The target is a polymorphic toxin type 50 domain-containing protein from Gammaproteobacteria, with this sequence: MSQRQNRHTAGTQQLEERGSVGFVNSVSDAQKVLDAYHSGQVKIPGKNGQDFPVVKFEGVTGTNVNLGVGITDQPTNVFVIKGTKKPSIFPTNPN

The starting binder is an antibody Fv: VH: QVQLQESGPGLVKPSQTLSLTCSFSGFSLVAPGTAVGWIRQPSGKGLEWLAHIDDEGDTVYNPSLKSRLTISKDTSKNQVSLKITSVTAADTAVYFCAHLNQLDTILYYWGQGTLVTVSS VL: DIQMTQSTSSLSASVGDRVTITCRASQSISSQLNWYQQKPGKAVKLLIYYADKLVSGVPSRFSGSGSGTDYTLTISSLQQEDFATYFCQQAYSKFLTFGQGTKLEIK

The site spans the target's helical R4, R7 and H8, its strand residues V80, K82 and F90, and several loops, notably K47 to F52 and N66 to I71. The heavy CDRs cover most of it, while the light chain meets the target around Q50 and V69.

Binder residues are marked heavy or light and numbered sequentially along each chain. All structures and shifts in binding here are computational predictions, with no measurement behind them. Each variant is compared with the reference, the best design up to that point.

Problem: What happens when heavy G33M in CDR-H1 is paired with light Q32K in CDR-L1?

Solution: Predicted affinity rises, and both changes enter the reference. The glycine only grazes target K82 and F90, whereas methionine rests against both and against F52 and V80. Light K32 lightly brushes target K47 to G49, where glutamine reached just G49. Filling a largely hydrophobic patch is the likely benefit, though the pairing prevents crediting either change alone.

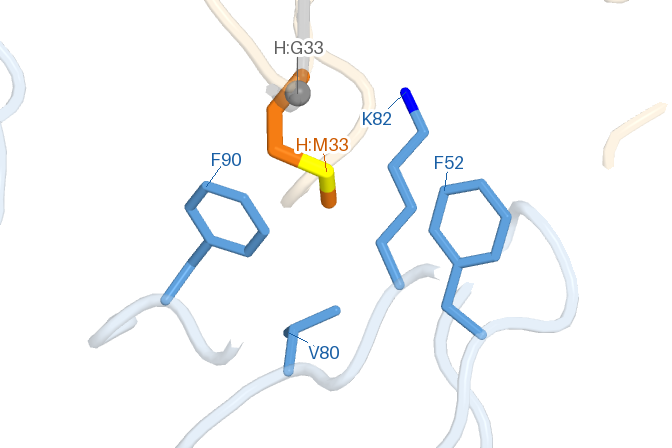
Heavy G33M, with the old side chain gray, the new one orange, and target F52, V80, K82 and F90 blue. Throughout, dashed lines are the polar contacts of just the one model drawn; the description keeps to bonds found in a majority of the models.

Problem: How does heavy Y108P in CDR-H3 fare?

Solution: It is computed to be favorable and is carried forward. Tyrosine hydrogen bonds to target N66 and lies along N66, G68 and V69; proline keeps only G68. Elsewhere, heavy Y109 now meets target G68, and heavy P32 meets target V21. Proline restricts the backbone, so a better-set loop may outweigh the lost contacts.

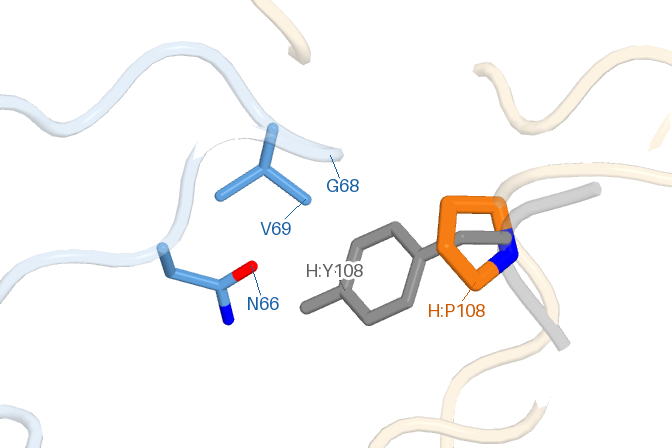
Heavy Y108P with target N66, G68 and V69.

Problem: What does heavy D55E do in CDR-H2?

Solution: Predicted affinity holds steady, so the reference stays. Either acid forms a salt bridge with target K82, suggesting that the extra methylene adds no useful reach. Neighboring heavy E56 stops leaning on that lysine, at no apparent cost.

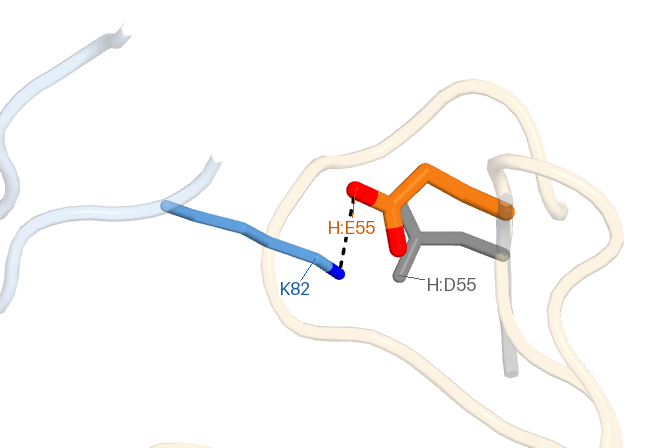
Heavy D55E beside target K82.

Problem: What follows from light V55A in CDR-L2?

Solution: The variant underperforms in silico and is set aside. Valine sits against target V69, which alanine hardly reaches. Heavy I106 picks up a contact with that target residue, but apparently cannot make up for the lost hydrophobic fit.

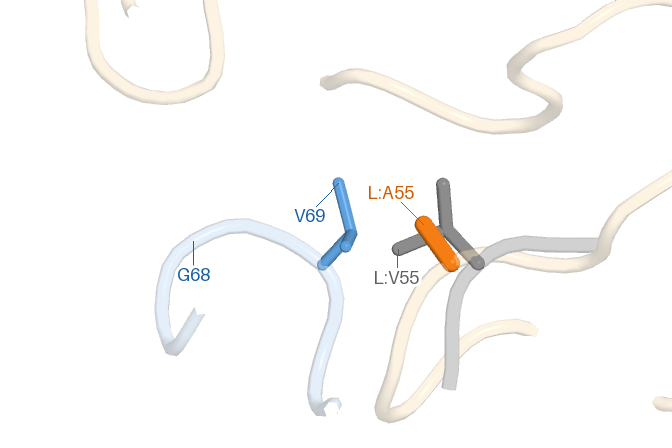
Light V55A with target G68 and V69.

Problem: Does light Y92H in CDR-L3 make a difference?

Solution: It is computed to be neutral, and tyrosine stays. Both rings only skim target G49, so their different polarity probably has little to act on. A new contact between heavy V30 and target R18 brings no evident gain.

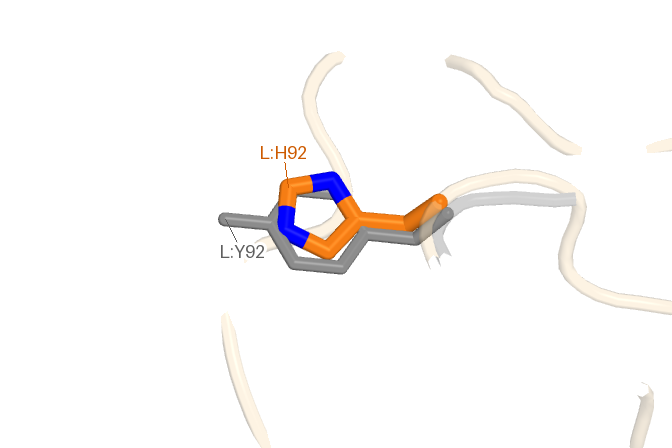
Light Y92H, with no target residue near enough to be drawn.

Problem: How about light S56M in CDR-L2?

Solution: The variant matches the reference in silico and is not kept. Serine and methionine both contact target G70 and form a backbone-to-backbone hydrogen bond with target V69. That bond uses no side-chain atoms, which may explain the tolerance.

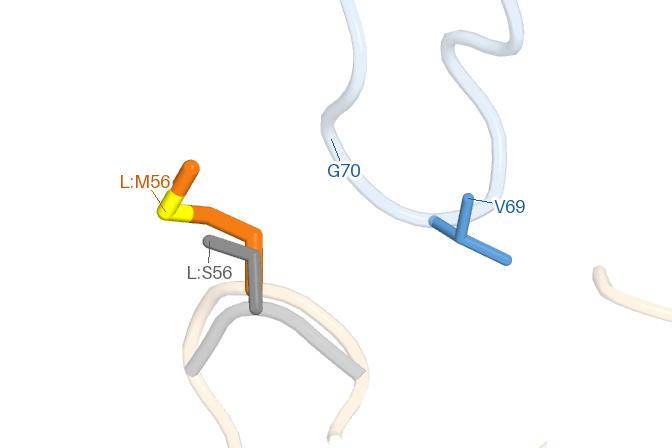
Light S56M alongside target V69 and G70.

Problem: What is the effect of heavy E56D in CDR-H2?

Solution: Predicted affinity is about the same, and glutamate remains. Both acids pair with target R4 and lie against target K82, but aspartate also forms a salt bridge with the lysine. Heavy D54 and D55 already engage that charge, so another partner may add little.

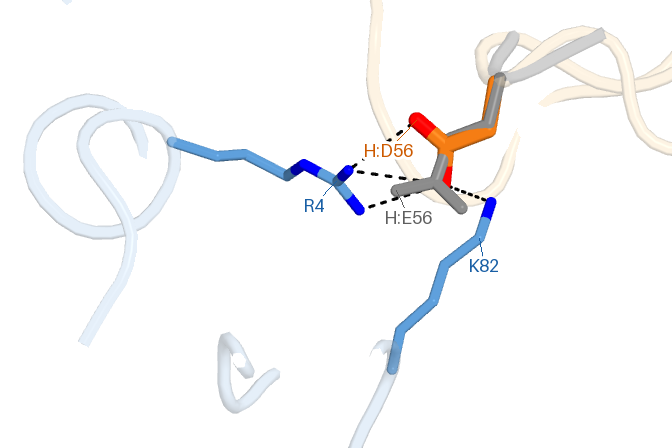
Heavy E56D with target R4 and K82.

Problem: What do heavy H52Y in CDR-H2 and heavy L103S in CDR-H3 do together?

Solution: The pair is neutral in silico, and neither is adopted. Tyrosine preserves histidine's hydrogen bond to target Q50 and presses against it, while light K94 loses its own packing there. Serine retains the backbone bond to target N48 but exchanges leucine's contact with target V80 for a hydrogen bond to target T92. These trades may cancel.

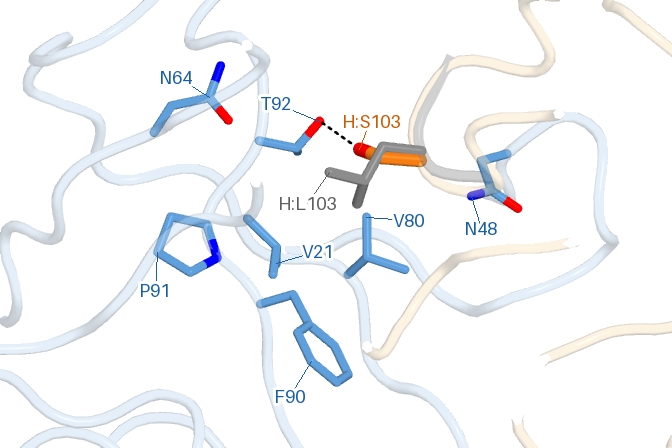
Heavy L103S among target residues including N48, V80 and T92.

Problem: Where does heavy V30Q in CDR-H1 lead?

Solution: Predicted affinity stays level, leaving the reference as it is. Valine is at the fringe of target R7, while glutamine makes a backbone hydrogen bond to target R18. At the rim of the site, such a bond may be worth little more than one to water.

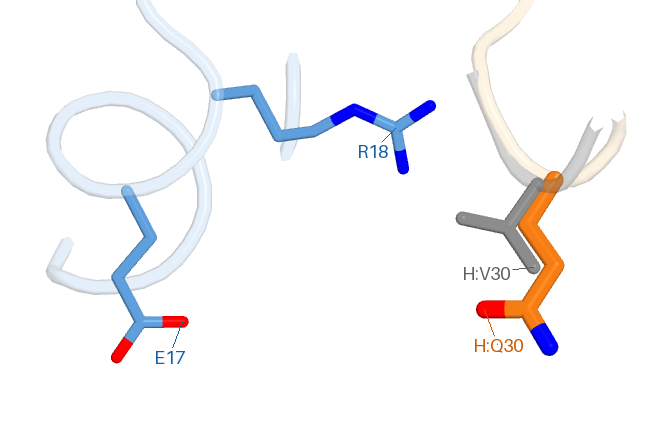
Heavy V30Q near target E17 and R18.

Problem: How does heavy E56W in CDR-H2 combine with heavy T105N in CDR-H3?

Solution: The combination is computed to be neutral and is left behind. Tryptophan gives up the salt bridge to target R4 and spreads over R4, K82 and G83. Asparagine keeps threonine's hydrogen bond to target Q50, adds one to the target G49 backbone and nestles against both. Heavy N101 also bonds to target N66. The added contacts may simply offset the lost charge pairing.

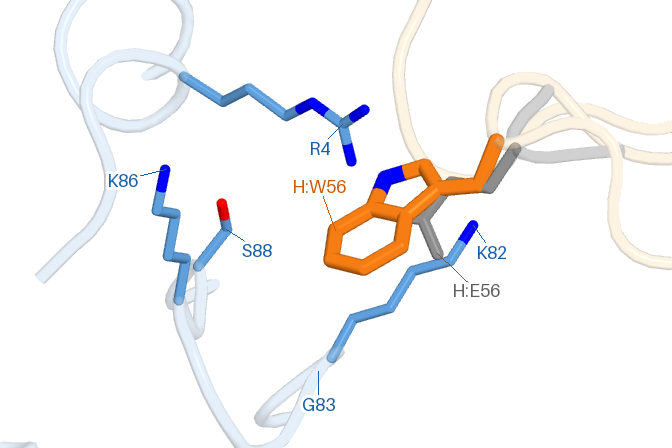
Heavy E56W with target residues including R4, K82 and G83.

Problem: What comes of heavy D55I in CDR-H2 with light S93R in CDR-L3?

Solution: Predicted affinity is essentially unchanged, and the reference stands. Isoleucine cannot keep the salt bridge to target K82, and heavy Q102 loses its hydrogen bond to that lysine too. Arginine, like serine, scarcely meets target G49. The contacts do not explain why these losses are tolerated.

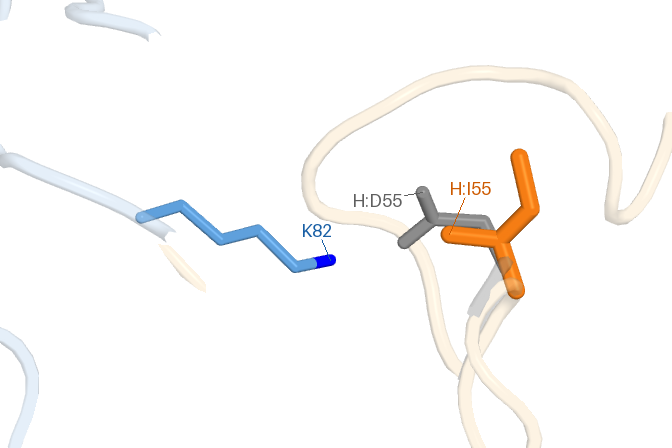
Heavy D55I next to target K82.

Problem: How does light V55I in CDR-L2 compare?

Solution: Predicted affinity falls, so valine stays. Isoleucine still rests on target V69, but neighboring light S56 loses its backbone hydrogen bond to that residue. The extra carbon plausibly nudges the two backbones apart.

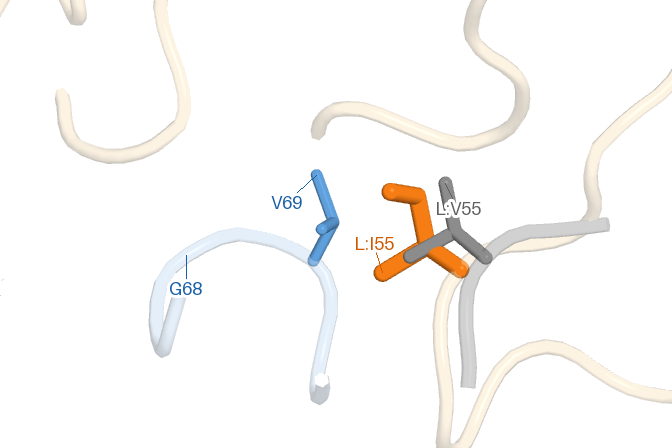
Light V55I with target G68 and V69.

Problem: And light V55D, at the same position?

Solution: It is computed to be strongly unfavorable and is dropped. Aspartate makes only glancing contact with target G68 and V69, and the light S56 backbone bond is lost again. A charged group is costly to strip of water, so it probably suits this hydrophobic spot poorly. New contacts from heavy V30 to target R7 and R18 do not compensate.

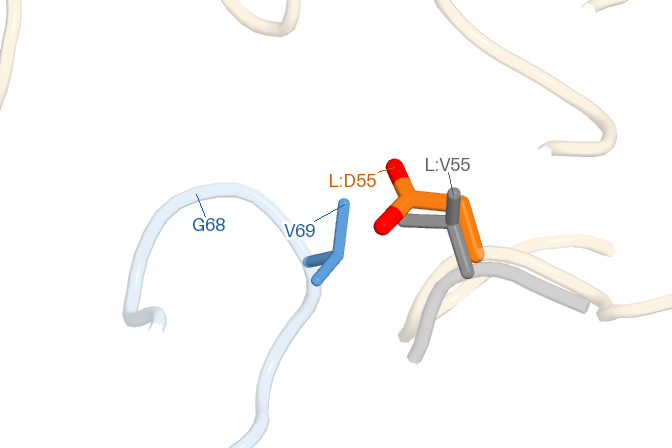
Light V55D with target G68 and V69.

Problem: What does heavy V30E do in CDR-H1?

Solution: It performs on a par with the reference in silico and is not retained. Like glutamine, glutamate replaces a faint contact with target R7 by a backbone bond to target R18. Its charge finds no salt bridge, consistent with a peripheral position.

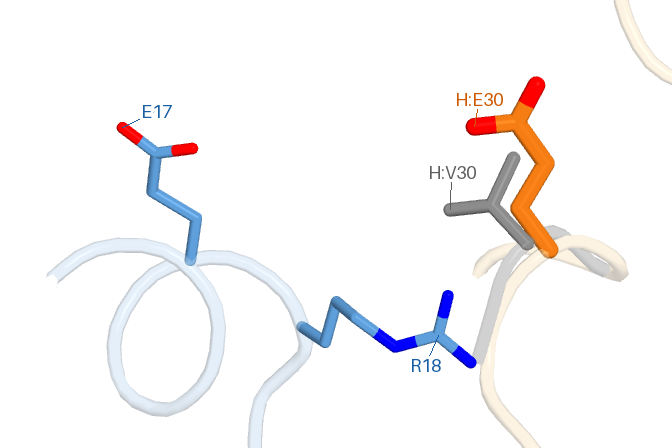
Heavy V30E near target E17 and R18.

Problem: What is the result of heavy D104N in CDR-H3?

Solution: Predicted affinity increases, and this variant becomes the reference. Aspartate hydrogen bonds to target N66; asparagine keeps that link and also bonds to target N93. An amide can donate as well as accept hydrogen bonds, which likely suits these neutral partners. Heavy M33 also shows its contact with target V80, which comes and goes between models.

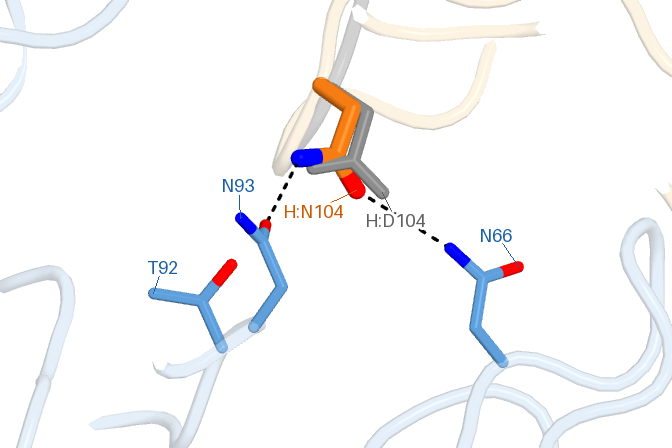
Heavy D104N with target N66, T92 and N93.

Problem: How does heavy L103H fare next door in CDR-H3?

Solution: Predicted affinity hardly moves, so leucine remains. Histidine gives up the backbone bond to target N48 and the contact with target V80, instead resting against target T92 and hydrogen bonding to it. Heavy M33 loses touch with target V21. As with serine here, a polar contact seems able to stand in for a hydrophobic one.

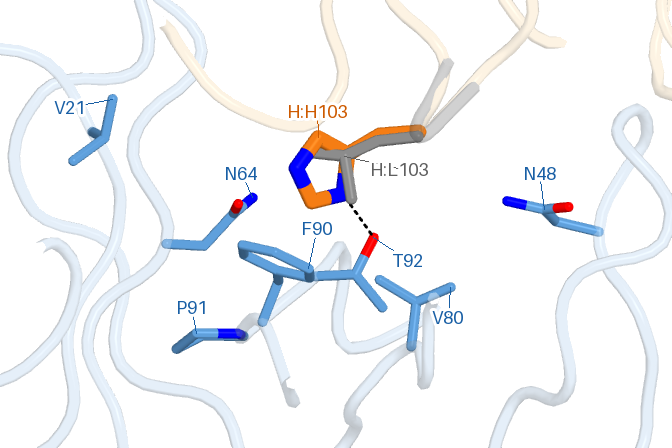
Heavy L103H among target residues including N48, V80 and T92.

Problem: What does heavy E56D do now that the reference carries heavy N104?

Solution: Again it is computed to be neutral and is not kept. Aspartate forms salt bridges with target R4 and K82, whereas glutamate bridges to the arginine and lies against the lysine. The arrangements appear interchangeable.

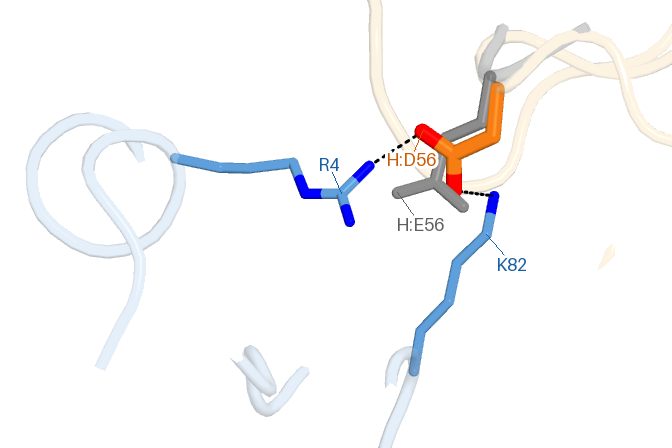
Heavy E56D beside target R4 and K82.

Problem: What happens with heavy M33L in CDR-H1?

Solution: The variant ties with the reference in silico, and methionine stays. Leucine keeps the contacts with target F52, K82 and F90 but misses V21 and V80. Covering the aromatic part of this patch may be enough.

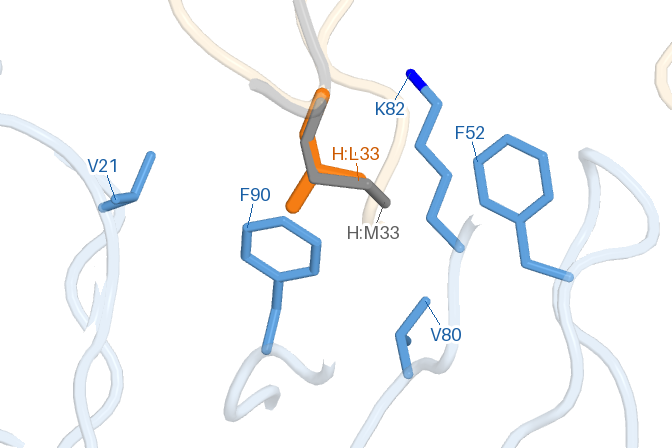
Heavy M33L with target V21, F52, V80, K82 and F90.

The best design carries heavy G33M, Y108P and D104N with light Q32K, and it far outperforms the start in silico. Its interface is modelled with confidence and includes a hydrogen bond from light K32 to the backbone of target K47.

Its sequence is: VH: QVQLQESGPGLVKPSQTLSLTCSFSGFSLVAPMTAVGWIRQPSGKGLEWLAHIDDEGDTVYNPSLKSRLTISKDTSKNQVSLKITSVTAADTAVYFCAHLNQLNTILPYWGQGTLVTVSS VL: DIQMTQSTSSLSASVGDRVTITCRASQSISSKLNWYQQKPGKAVKLLIYYADKLVSGVPSRFSGSGSGTDYTLTISSLQQEDFATYFCQQAYSKFLTFGQGTKLEIK

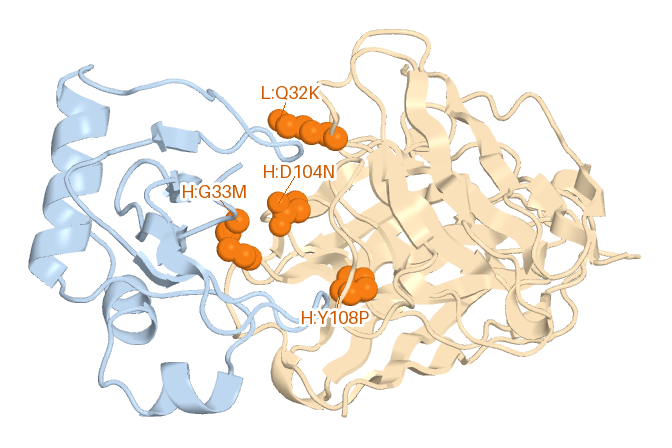
The final complex, with the target pale blue, the binder pale orange and the side chains that differ from the start as orange spheres.

Against this target, the predictions favor a sizeable hydrophobic side chain at heavy 33, methionine or leucine, over target F52 and F90, although its benefit is seen only alongside light K32. In CDR-H3 they favor proline at heavy 108 beside target G68, and asparagine at heavy 104 linking target N66 and N93. Around these, the acids at heavy 54 to 56 face target K82 and R4, while heavy Q102 and light K94 hold the target loop around Q50. The substitutions tried at heavy 30, 52, 55, 56, 103 and 105 and light 56, 92 and 93 are tolerated, some only tested in pairs, but their new contacts bring no predicted gain.

The change to avoid is replacing light V55. Smaller and larger side chains both lower predicted affinity, and an acid lowers it sharply. The predictions favor valine fitted against target V69, with the neighboring backbone hydrogen bond from light 56 intact.